# Nanobody replacements against a Chromobacterium calcium-binding protein

Target, a calcium-binding protein from Chromobacterium: AYWIEKVLFADGTEWKAQQMIYGQVLVGGNGNEVLSGGAGADTLRGGAGSDTYRFGRGDGVDLIQDSDGQQDVLEFDQGVNADQLWFRRQSNSLEVSVIGSADKVIVDNWFVGAANQLETIRAGDGKALAASQVQTLIDAMAGFNPPAAGQMSLPPDCQSVLQPVLAANWK

Starting nanobody, numbered sequentially rather than by an antibody scheme: QVQLQESGGGLVQAGGSLRLSCAASGSISGFLKITWYRQAPGKQREWVATMARTGSTVYASSVEGRFTLSRDNAKNTVYLQMNSLKPEDTAVYYCNLRTITDEYWGQGTQVTVSS

The predicted pose of the binder on its target:
Amino acid sequence: AYWIEKVLFADGTEWKAQQMIYGQVLVGGNGNEVLSGGAGADTLRGGAGSDTYRFGRGDGVDLIQDSDGQQDVLEFDQGVNADQLWFRRQSNSLEVSVIGSADKVIVDNWFVGAANQLETIRAGDGKALAASQVQTLIDAMAGFNPPAAGQMSLPPDCQSVLQPVLAANWK
Amino acid sequence: QVQLQESGGGLVQAGGSLRLSCAASGSISGFLKITWYRQAPGKQREWVATMARTGSTVYASSVEGRFTLSRDNAKNTVYLQMNSLKPEDTAVYYCNLRTITDEYWGQGTQVTVSS
Repeated sequence: AYWIEKVLFADGTEWKAQQMIYGQVLVGGNGNEVLSGGAGADTLRGGAGSDTYRFGRGDGVDLIQDSDGQQDVLEFDQGVNADQLWFRRQSNSLEVSVIGSADKVIVDNWFVGAANQLETIRAGDGKALAASQVQTLIDAMAGFNPPAAGQMSLPPDCQSVLQPVLAANWK
Repeated sequence: QVQLQESGGGLVQAGGSLRLSCAASGSISGFLKITWYRQAPGKQREWVATMARTGSTVYASSVEGRFTLSRDNAKNTVYLQMNSLKPEDTAVYYCNLRTITDEYWGQGTQVTVSS
């Protein structure tokens, strides 16, 4: 078994987990936190302040619950570039997948209202996507199936349609 | 604070093998994941391989089947076994360790693959 012995947040809040390889709920304080989940199905709540949620390969399926509407950022690890992310609506939530893998992050209730949206999504190549541009990517990608497991680049049939959309929206 | 030190790089002929080590100054049993990156001259740093805390591994398609991650928690060390090396694998290799709140980088080790 694996566990994290202690988590200390910027406002002095302390949280201890004993057996957390299969899922955790990580709750930030009122400061500007940087939160990462591990493997498993983690739930991340930054709380008040301007928070950064980190995600990338090997992180499994994580849920972000962010309701404060500050300047919150979803930041992908280096090597997870803008053209390696797949955007999809799942019920009222935003799903962002790393193509060819099972790694995805779900932003809870994104489509319920702007207060549940993260203001910026940053890819590992440094490009940023504003919340207002997310729907455009969802719409363009809805015309295609996501790349299959193990396919880590866009196939030619969707690349010619998607590449201009990515270039116009990721900055 | 954890410090990471890579070693095991060097000059090798194409088709050869090297084993890189990433030694941590503290326990790695509490990490979320460990990632190897590489950077060739004039190019952006690229992802090579990741080991999650569960032991699951994932590799970039350019190295799949040739590179293997492993770890030794008693020695606080992660290894990257690199087989069937190609000149395209020439780069500085960096070890990265992620915890819930922190990210640590090593200083890098040079791998040069000659034809």

All structures and binding effects here are computed predictions, not experimental measurements.

## Trial 1: His33 and Met101

The binder takes histidine in place of Lys33 and methionine in place of Thr101. Lys33 forms salt bridges with target Asp59 and Asp77 and hydrogen-bonds to the target's Arg57 backbone; Thr101 grazes target Val7.

Predicted affinity falls sharply, and the starting design remains the parent. No reliable pose emerges, plausibly because short, mostly neutral histidine cannot pair with both carboxylates, though methionine may contribute.

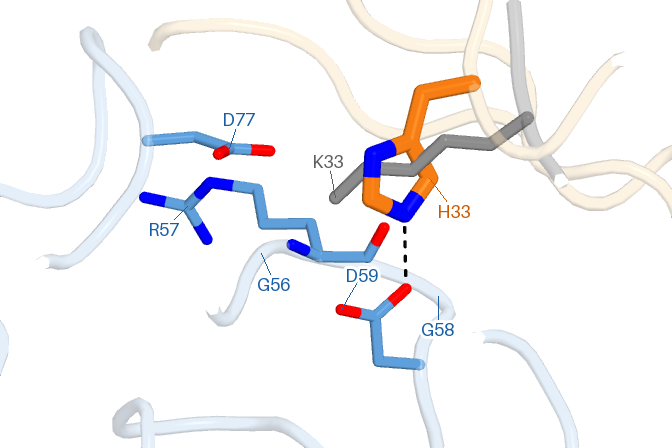
Histidine (orange) in place of Lys33 (gray), with target Arg57, Asp59 and Asp77 (blue). These views use one predicted model apiece and draw its polar contacts as dashes; some don't hold up in repeat predictions, and the text doesn't count them.

## Trial 2: Leu29 and Trp33

This trial puts leucine in place of Ser29, which brushes target Tyr2, and tryptophan in place of the aspartate-bridging Lys33.

The modelled interaction gets weaker. Leu29 remains peripheral, but the binder docks differently, with Trp33 against target Ala41, Val61, Asp62 and Leu63 and hydrogen-bonded to Thr43. These contacts apparently cannot make up for the salt bridges.

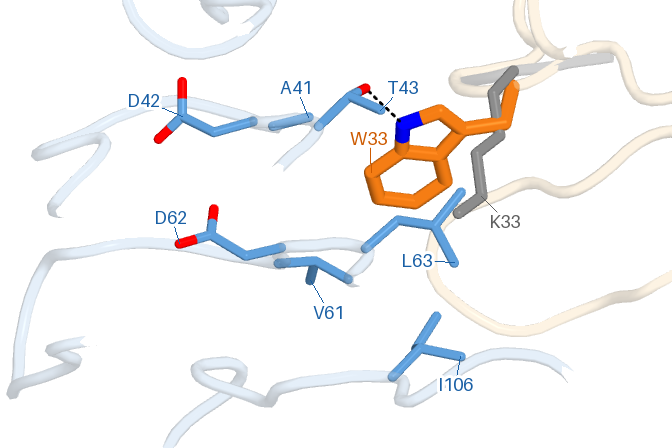
Tryptophan in place of Lys33 near target Thr43, Val61 and Leu63, with the parent overlaid on the new pose.

## Trial 3: Tyr98 and His100

Tyrosine goes in place of Arg98, and histidine in place of Ile100. Arg98 pairs with target Asp77, hydrogen-bonds to Ser36 and lies against the like-charged Arg54. Ile100 skims target Val7, Val34 and Ser36.

Predicted binding is weaker. In a shifted pose, Tyr98 hydrogen-bonds to target Asp77, while target Arg54 gains backbone hydrogen bonds from binder Thr99 and His100 but loses its salt bridge to binder Glu103. Neutral bonds seem a poor exchange for charge pairs.

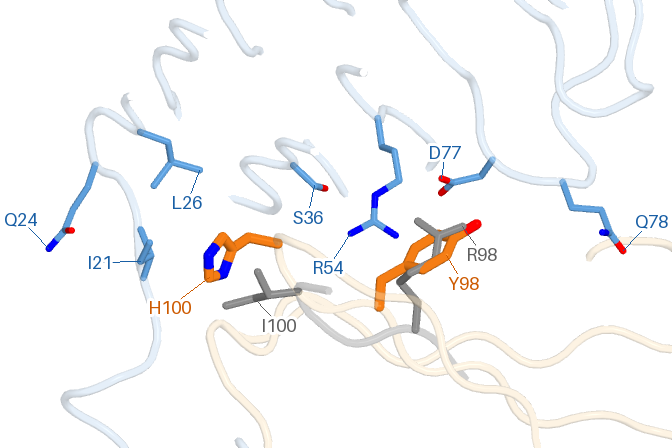
Tyrosine in place of Arg98 and histidine in place of Ile100, with target Ser36, Arg54 and Asp77.

## Trial 4: Lys100 and Tyr103

The replacements are lysine in place of the loosely engaged Ile100 and tyrosine in place of Glu103, the partner of target Arg54.

The modelled interface deteriorates. Lys100 hydrogen-bonds to target Gln24, and Tyr103 rests against target Arg54 without balancing its charge, the likelier source of the loss.

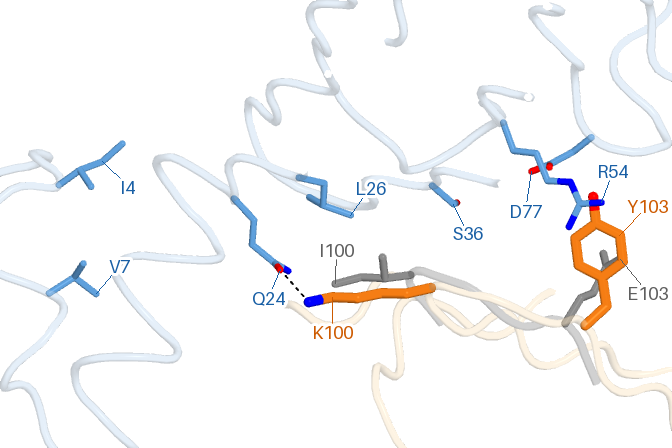
Lysine in place of Ile100 and tyrosine in place of Glu103, with target Gln24 and Arg54.

## Trial 5: Ser100 and Val101

Serine stands in place of Ile100 and valine in place of Thr101; both old residues lightly touch target Val7.

Predicted affinity is essentially unchanged, and the parent stays. The pose shifts, Ser100 forms a backbone-to-backbone hydrogen bond with target Ser36, and Val101 grazes target Val34. Neither original side chain appears essential.

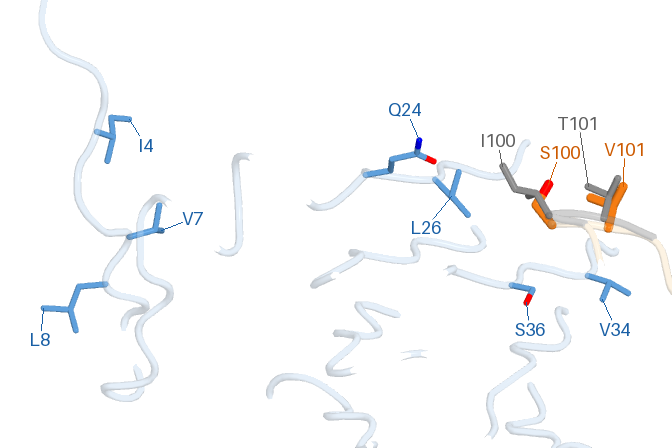
Serine in place of Ile100 and valine in place of Thr101, with target Val7, Val34 and Ser36.

## Trial 6: Thr30 and Ile53

This variant has threonine in place of Gly30, which skims target Trp3 and Ile4, and isoleucine in place of Arg53, which contacts target Ile21 and hydrogen-bonds to the Ala39 backbone.

The predicted effect is neutral, and neither is kept. The binder shifts, leaving Thr30 without a lasting contact and Ile53 against target Trp15. Hydrophobic packing may offset the lost bond.

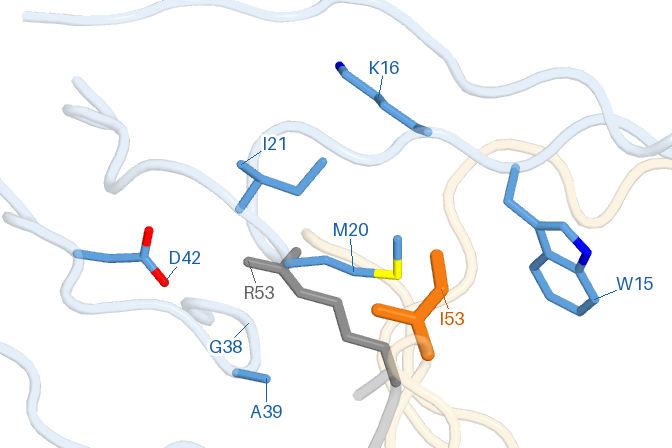
Isoleucine in place of Arg53, with target Trp15, Ile21 and Ala39.

## Trial 7: Pro52 and Lys100

Proline goes in place of Ala52, which rests on target Gly58, and lysine in place of Ile100, loosely beside target Ser36.

Predicted affinity rises, and this design becomes the parent. Pro52 only brushes target Ala39 and Gly58. Lys100 hydrogen-bonds to target Gln24, lies against Leu26 and bonds backbone to backbone with Ser36. Lysine's reach may help, as may proline's stiffening of its loop, but neither effect is isolated.

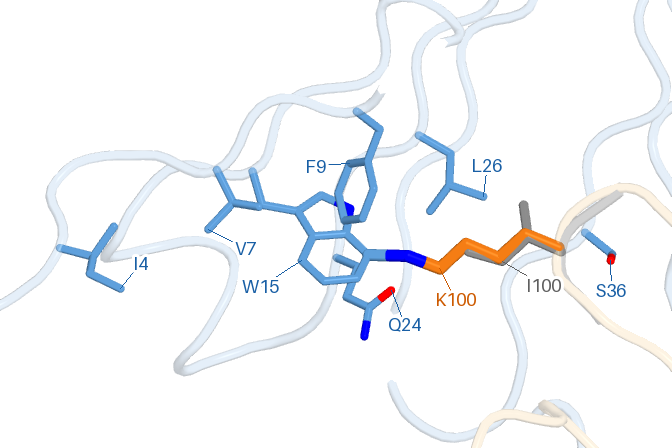
Lysine in place of Ile100, with target Gln24, Leu26 and Ser36.

## Trial 8: Tyr98 and Asp101

The binder takes tyrosine in place of Arg98, paired with target Asp77, and aspartate in place of Thr101, which grazes target Val34.

The predicted effect is strongly negative. Without a dependable pose, contacts cannot be read, but removing a positive charge and adding a negative one probably suits the target's aspartates poorly.

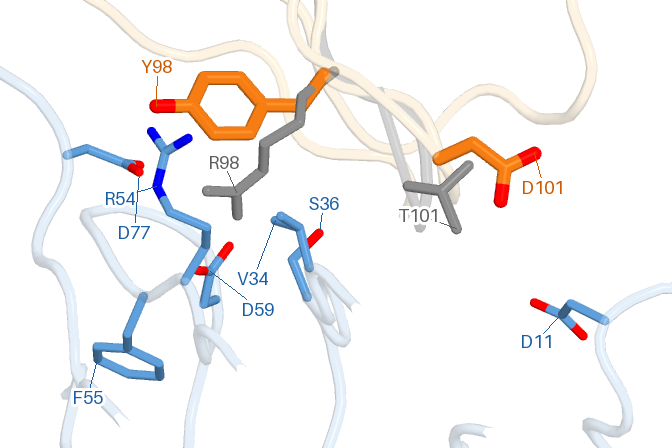
Tyrosine in place of Arg98 and aspartate in place of Thr101, overlaid on the parent's pose near target Val34 and Asp77.

## Trial 9: Leu58 and Gly99

This trial puts leucine in place of Val58, which has no consistent target contact, and glycine in place of Thr99, which skims target Ser36.

The modelled interface improves, and both replacements pass into the parent. Leu58 reaches target Arg57, while Gly99 stays marginal. Leucine's extra length probably adds packing, though glycine could also help its loop settle.

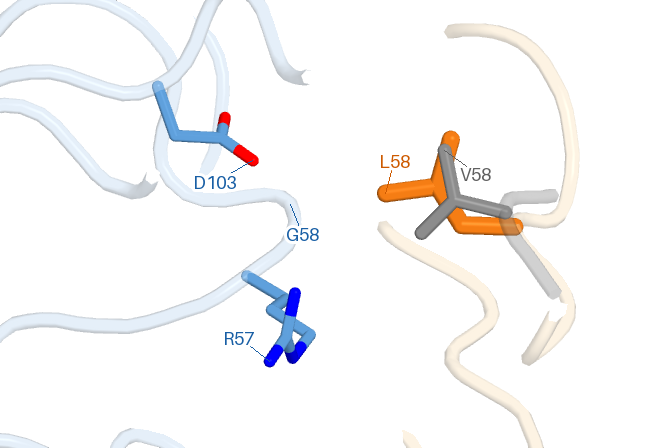
Leucine in place of Val58, with target Arg57, Gly58 and Asp103.

## Trial 10: Ile100 and Asp103

Isoleucine returns in place of Lys100, which contacts target Leu26 and Ser36, with aspartate in place of Glu103, paired with target Arg54.

Predicted binding holds about level, so the parent stays. The backbone bond at 100 and salt bridge at 103 survive, although binder Arg98 loses target Ser36. Those retained bonds may matter more than the exact side chains.

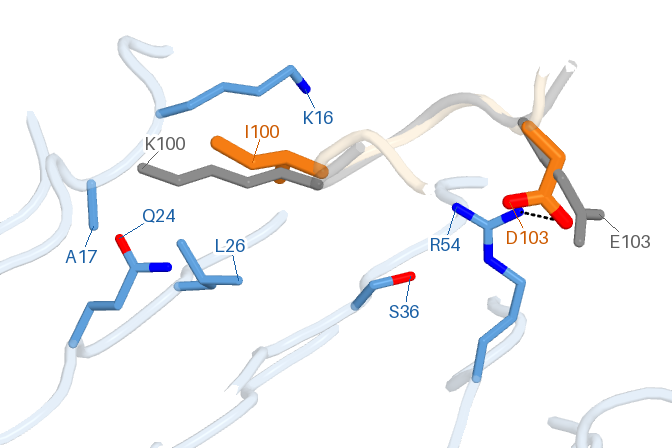
Isoleucine in place of Lys100 and aspartate in place of Glu103, with target Leu26, Ser36 and Arg54.

## Trial 11: Leu98 and Phe103

Leucine stands in place of Arg98 and phenylalanine in place of Glu103. In this parent, Arg98 bridges target Asp59 and Asp77 and contacts Ser36 and Arg54; binder Glu103 pairs with that same Arg54.

The modelled interaction gets much weaker, with no trustworthy pose. Hydrophobic side chains presumably dismantle this charge network.

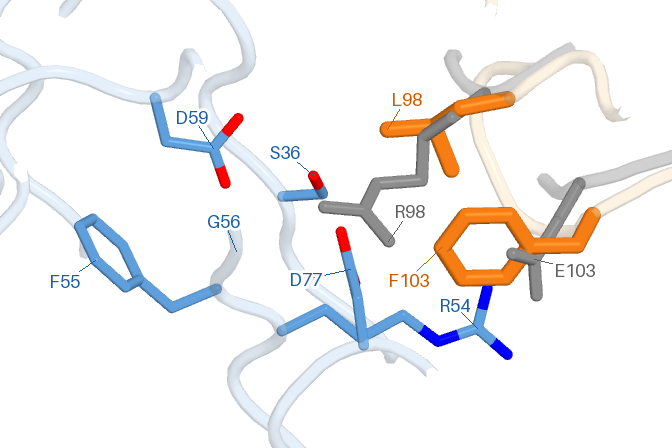
Leucine in place of Arg98 and phenylalanine in place of Glu103, with target Arg54, Asp59 and Asp77.

## Trial 12: Tyr52 and Leu98

The replacements are tyrosine in place of Pro52, now resting on target Gly58, and leucine in place of the aspartate-bridging Arg98.

Predicted affinity falls steeply, and the binder's placement is uncertain. Losing arginine's charge is a likely cause even with binder Glu103 intact, though tyrosine's bulk may also hurt.

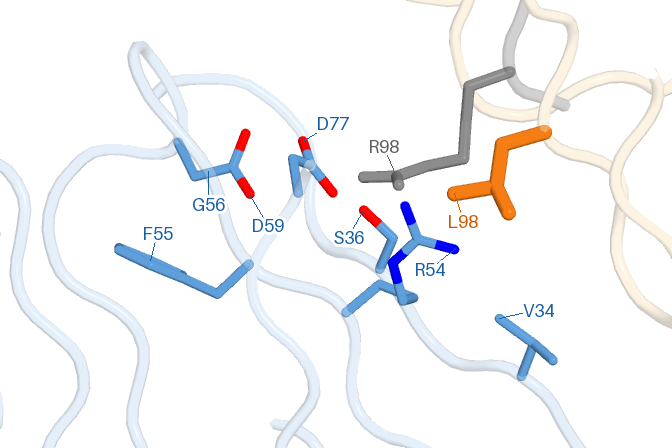
Leucine in place of Arg98, with target Ser36, Asp59 and Asp77.

## Trial 13: Phe98 and Gln103

This variant has phenylalanine in place of Arg98 and glutamine in place of Glu103, the respective partners of the target's aspartate pair and Arg54.

The predicted effect is negative. Phe98 lies against target Asp77, Gln103 merely grazes target Arg54, and binder Lys100 leaves target Leu26. Filling the space apparently cannot substitute for matching the charges.

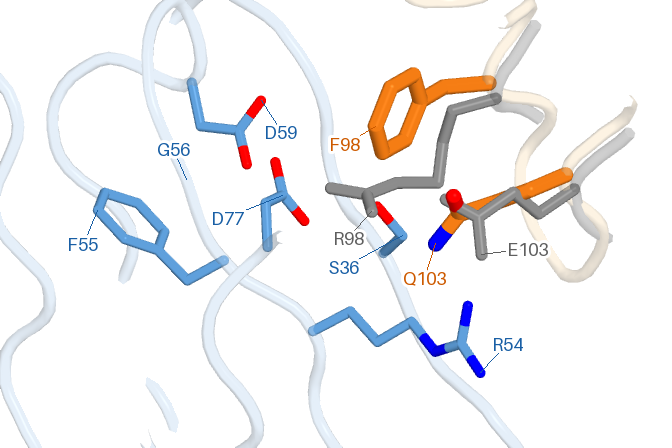
Phenylalanine in place of Arg98 and glutamine in place of Glu103, with target Arg54 and Asp77.

## Trial 14: Arg33 and Phe54

Arginine goes in place of Lys33, which holds the target's aspartate pair and Arg57 backbone, and phenylalanine in place of Thr54, which brushes target Ala39.

Predicted binding is far weaker. Arg33 keeps both salt bridges but hydrogen-bonds to target Ser36, while binder Arg98 loses its links to Ser36 and Asp77. Phe54 meets target Gln19, Ala39 and Gly40. The two arginines may compete, or phenylalanine may displace the binder.

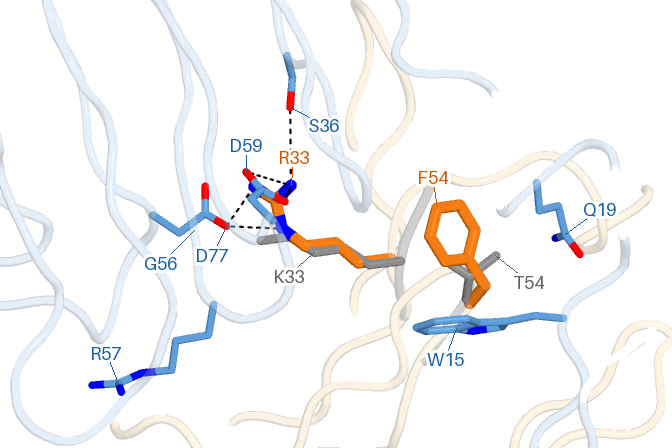
Arginine in place of Lys33 and phenylalanine in place of Thr54 near target Gln19, Ser36 and Asp77, with the parent overlaid on the new pose.

## Trial 15: Thr32 and Ser101

The binder takes threonine in place of Leu32, which covers target Ser36, Gly37 and Gly38, and serine in place of Thr101, which skims target Val34 and Leu35.

The modelled interface deteriorates. Thr32 reaches only target Gly38, and Ser101 remains peripheral. Reduced cover of the glycine-rich stretch is the likelier cause.

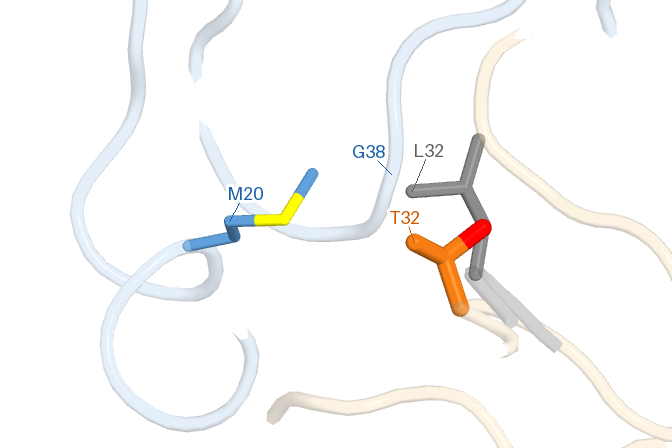
Threonine in place of Leu32 near target Met20 and Gly38, with the parent overlaid on the new pose.

## Trial 16: Gln52 and Leu101

This trial puts glutamine in place of Pro52, seated on target Gly58, and leucine in place of Thr101, loosely beside target Val34 and Leu35.

Predicted affinity falls markedly. Gln52 contacts target Ala39 and hydrogen-bonds to the Gly58 backbone, Leu101 grazes target Val34, and binder Arg98 loses its packing against target Ser36. These modest changes do not explain so large a drop.

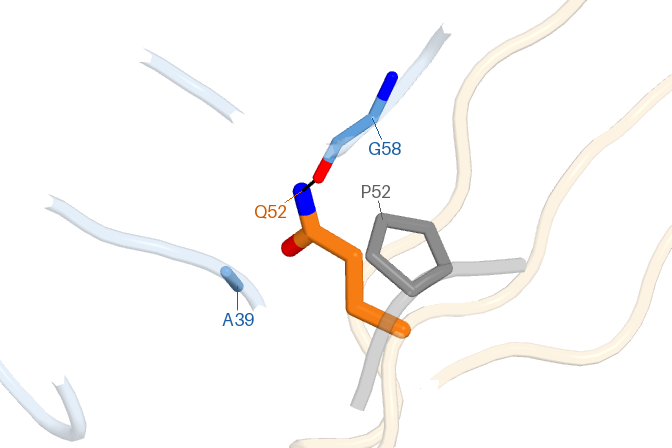
Glutamine in place of Pro52, with target Ala39 and Gly58.

## What the predictions favor

The best design comes from trial 9 and carries Pro52, Leu58, Gly99 and Lys100. Its interface is confidently modelled, and predicted binding is much stronger than at the start.

Final nanobody: QVQLQESGGGLVQAGGSLRLSCAASGSISGFLKITWYRQAPGKQREWVATMPRTGSTLYASSVEGRFTLSRDNAKNTVYLQMNSLKPEDTAVYYCNLRGKTDEYWGQGTQVTVSS

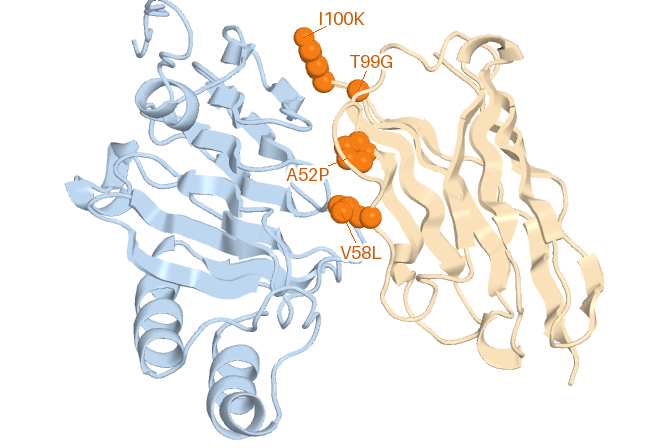
The final complex, with target pale blue, binder pale orange and side chains differing from the start as orange spheres.

The predictions chiefly favor matched charges: binder Lys33 and Arg98 against target Asp59 and Asp77, and glutamate or aspartate at binder position 103 against target Arg54.

Around these, they favor binder Leu32 over the target's Ser36–Gly38 stretch, Leu58 against target Arg57, and a compact residue at 52. Binder position 100 accepts several side chains and can reach target Ser36 through its backbone. The binder's framework adds contacts never varied here: Tyr37 and Trp105 with target Gln78, and Trp47 with target Arg57 and Met152.

Replacements were always paired, so individual effects are inferred. The pattern argues against uncharged residues at binder positions 33, 98 and 103, a smaller polar residue at 32, larger ones at 52, and Arg33 combined with Phe54.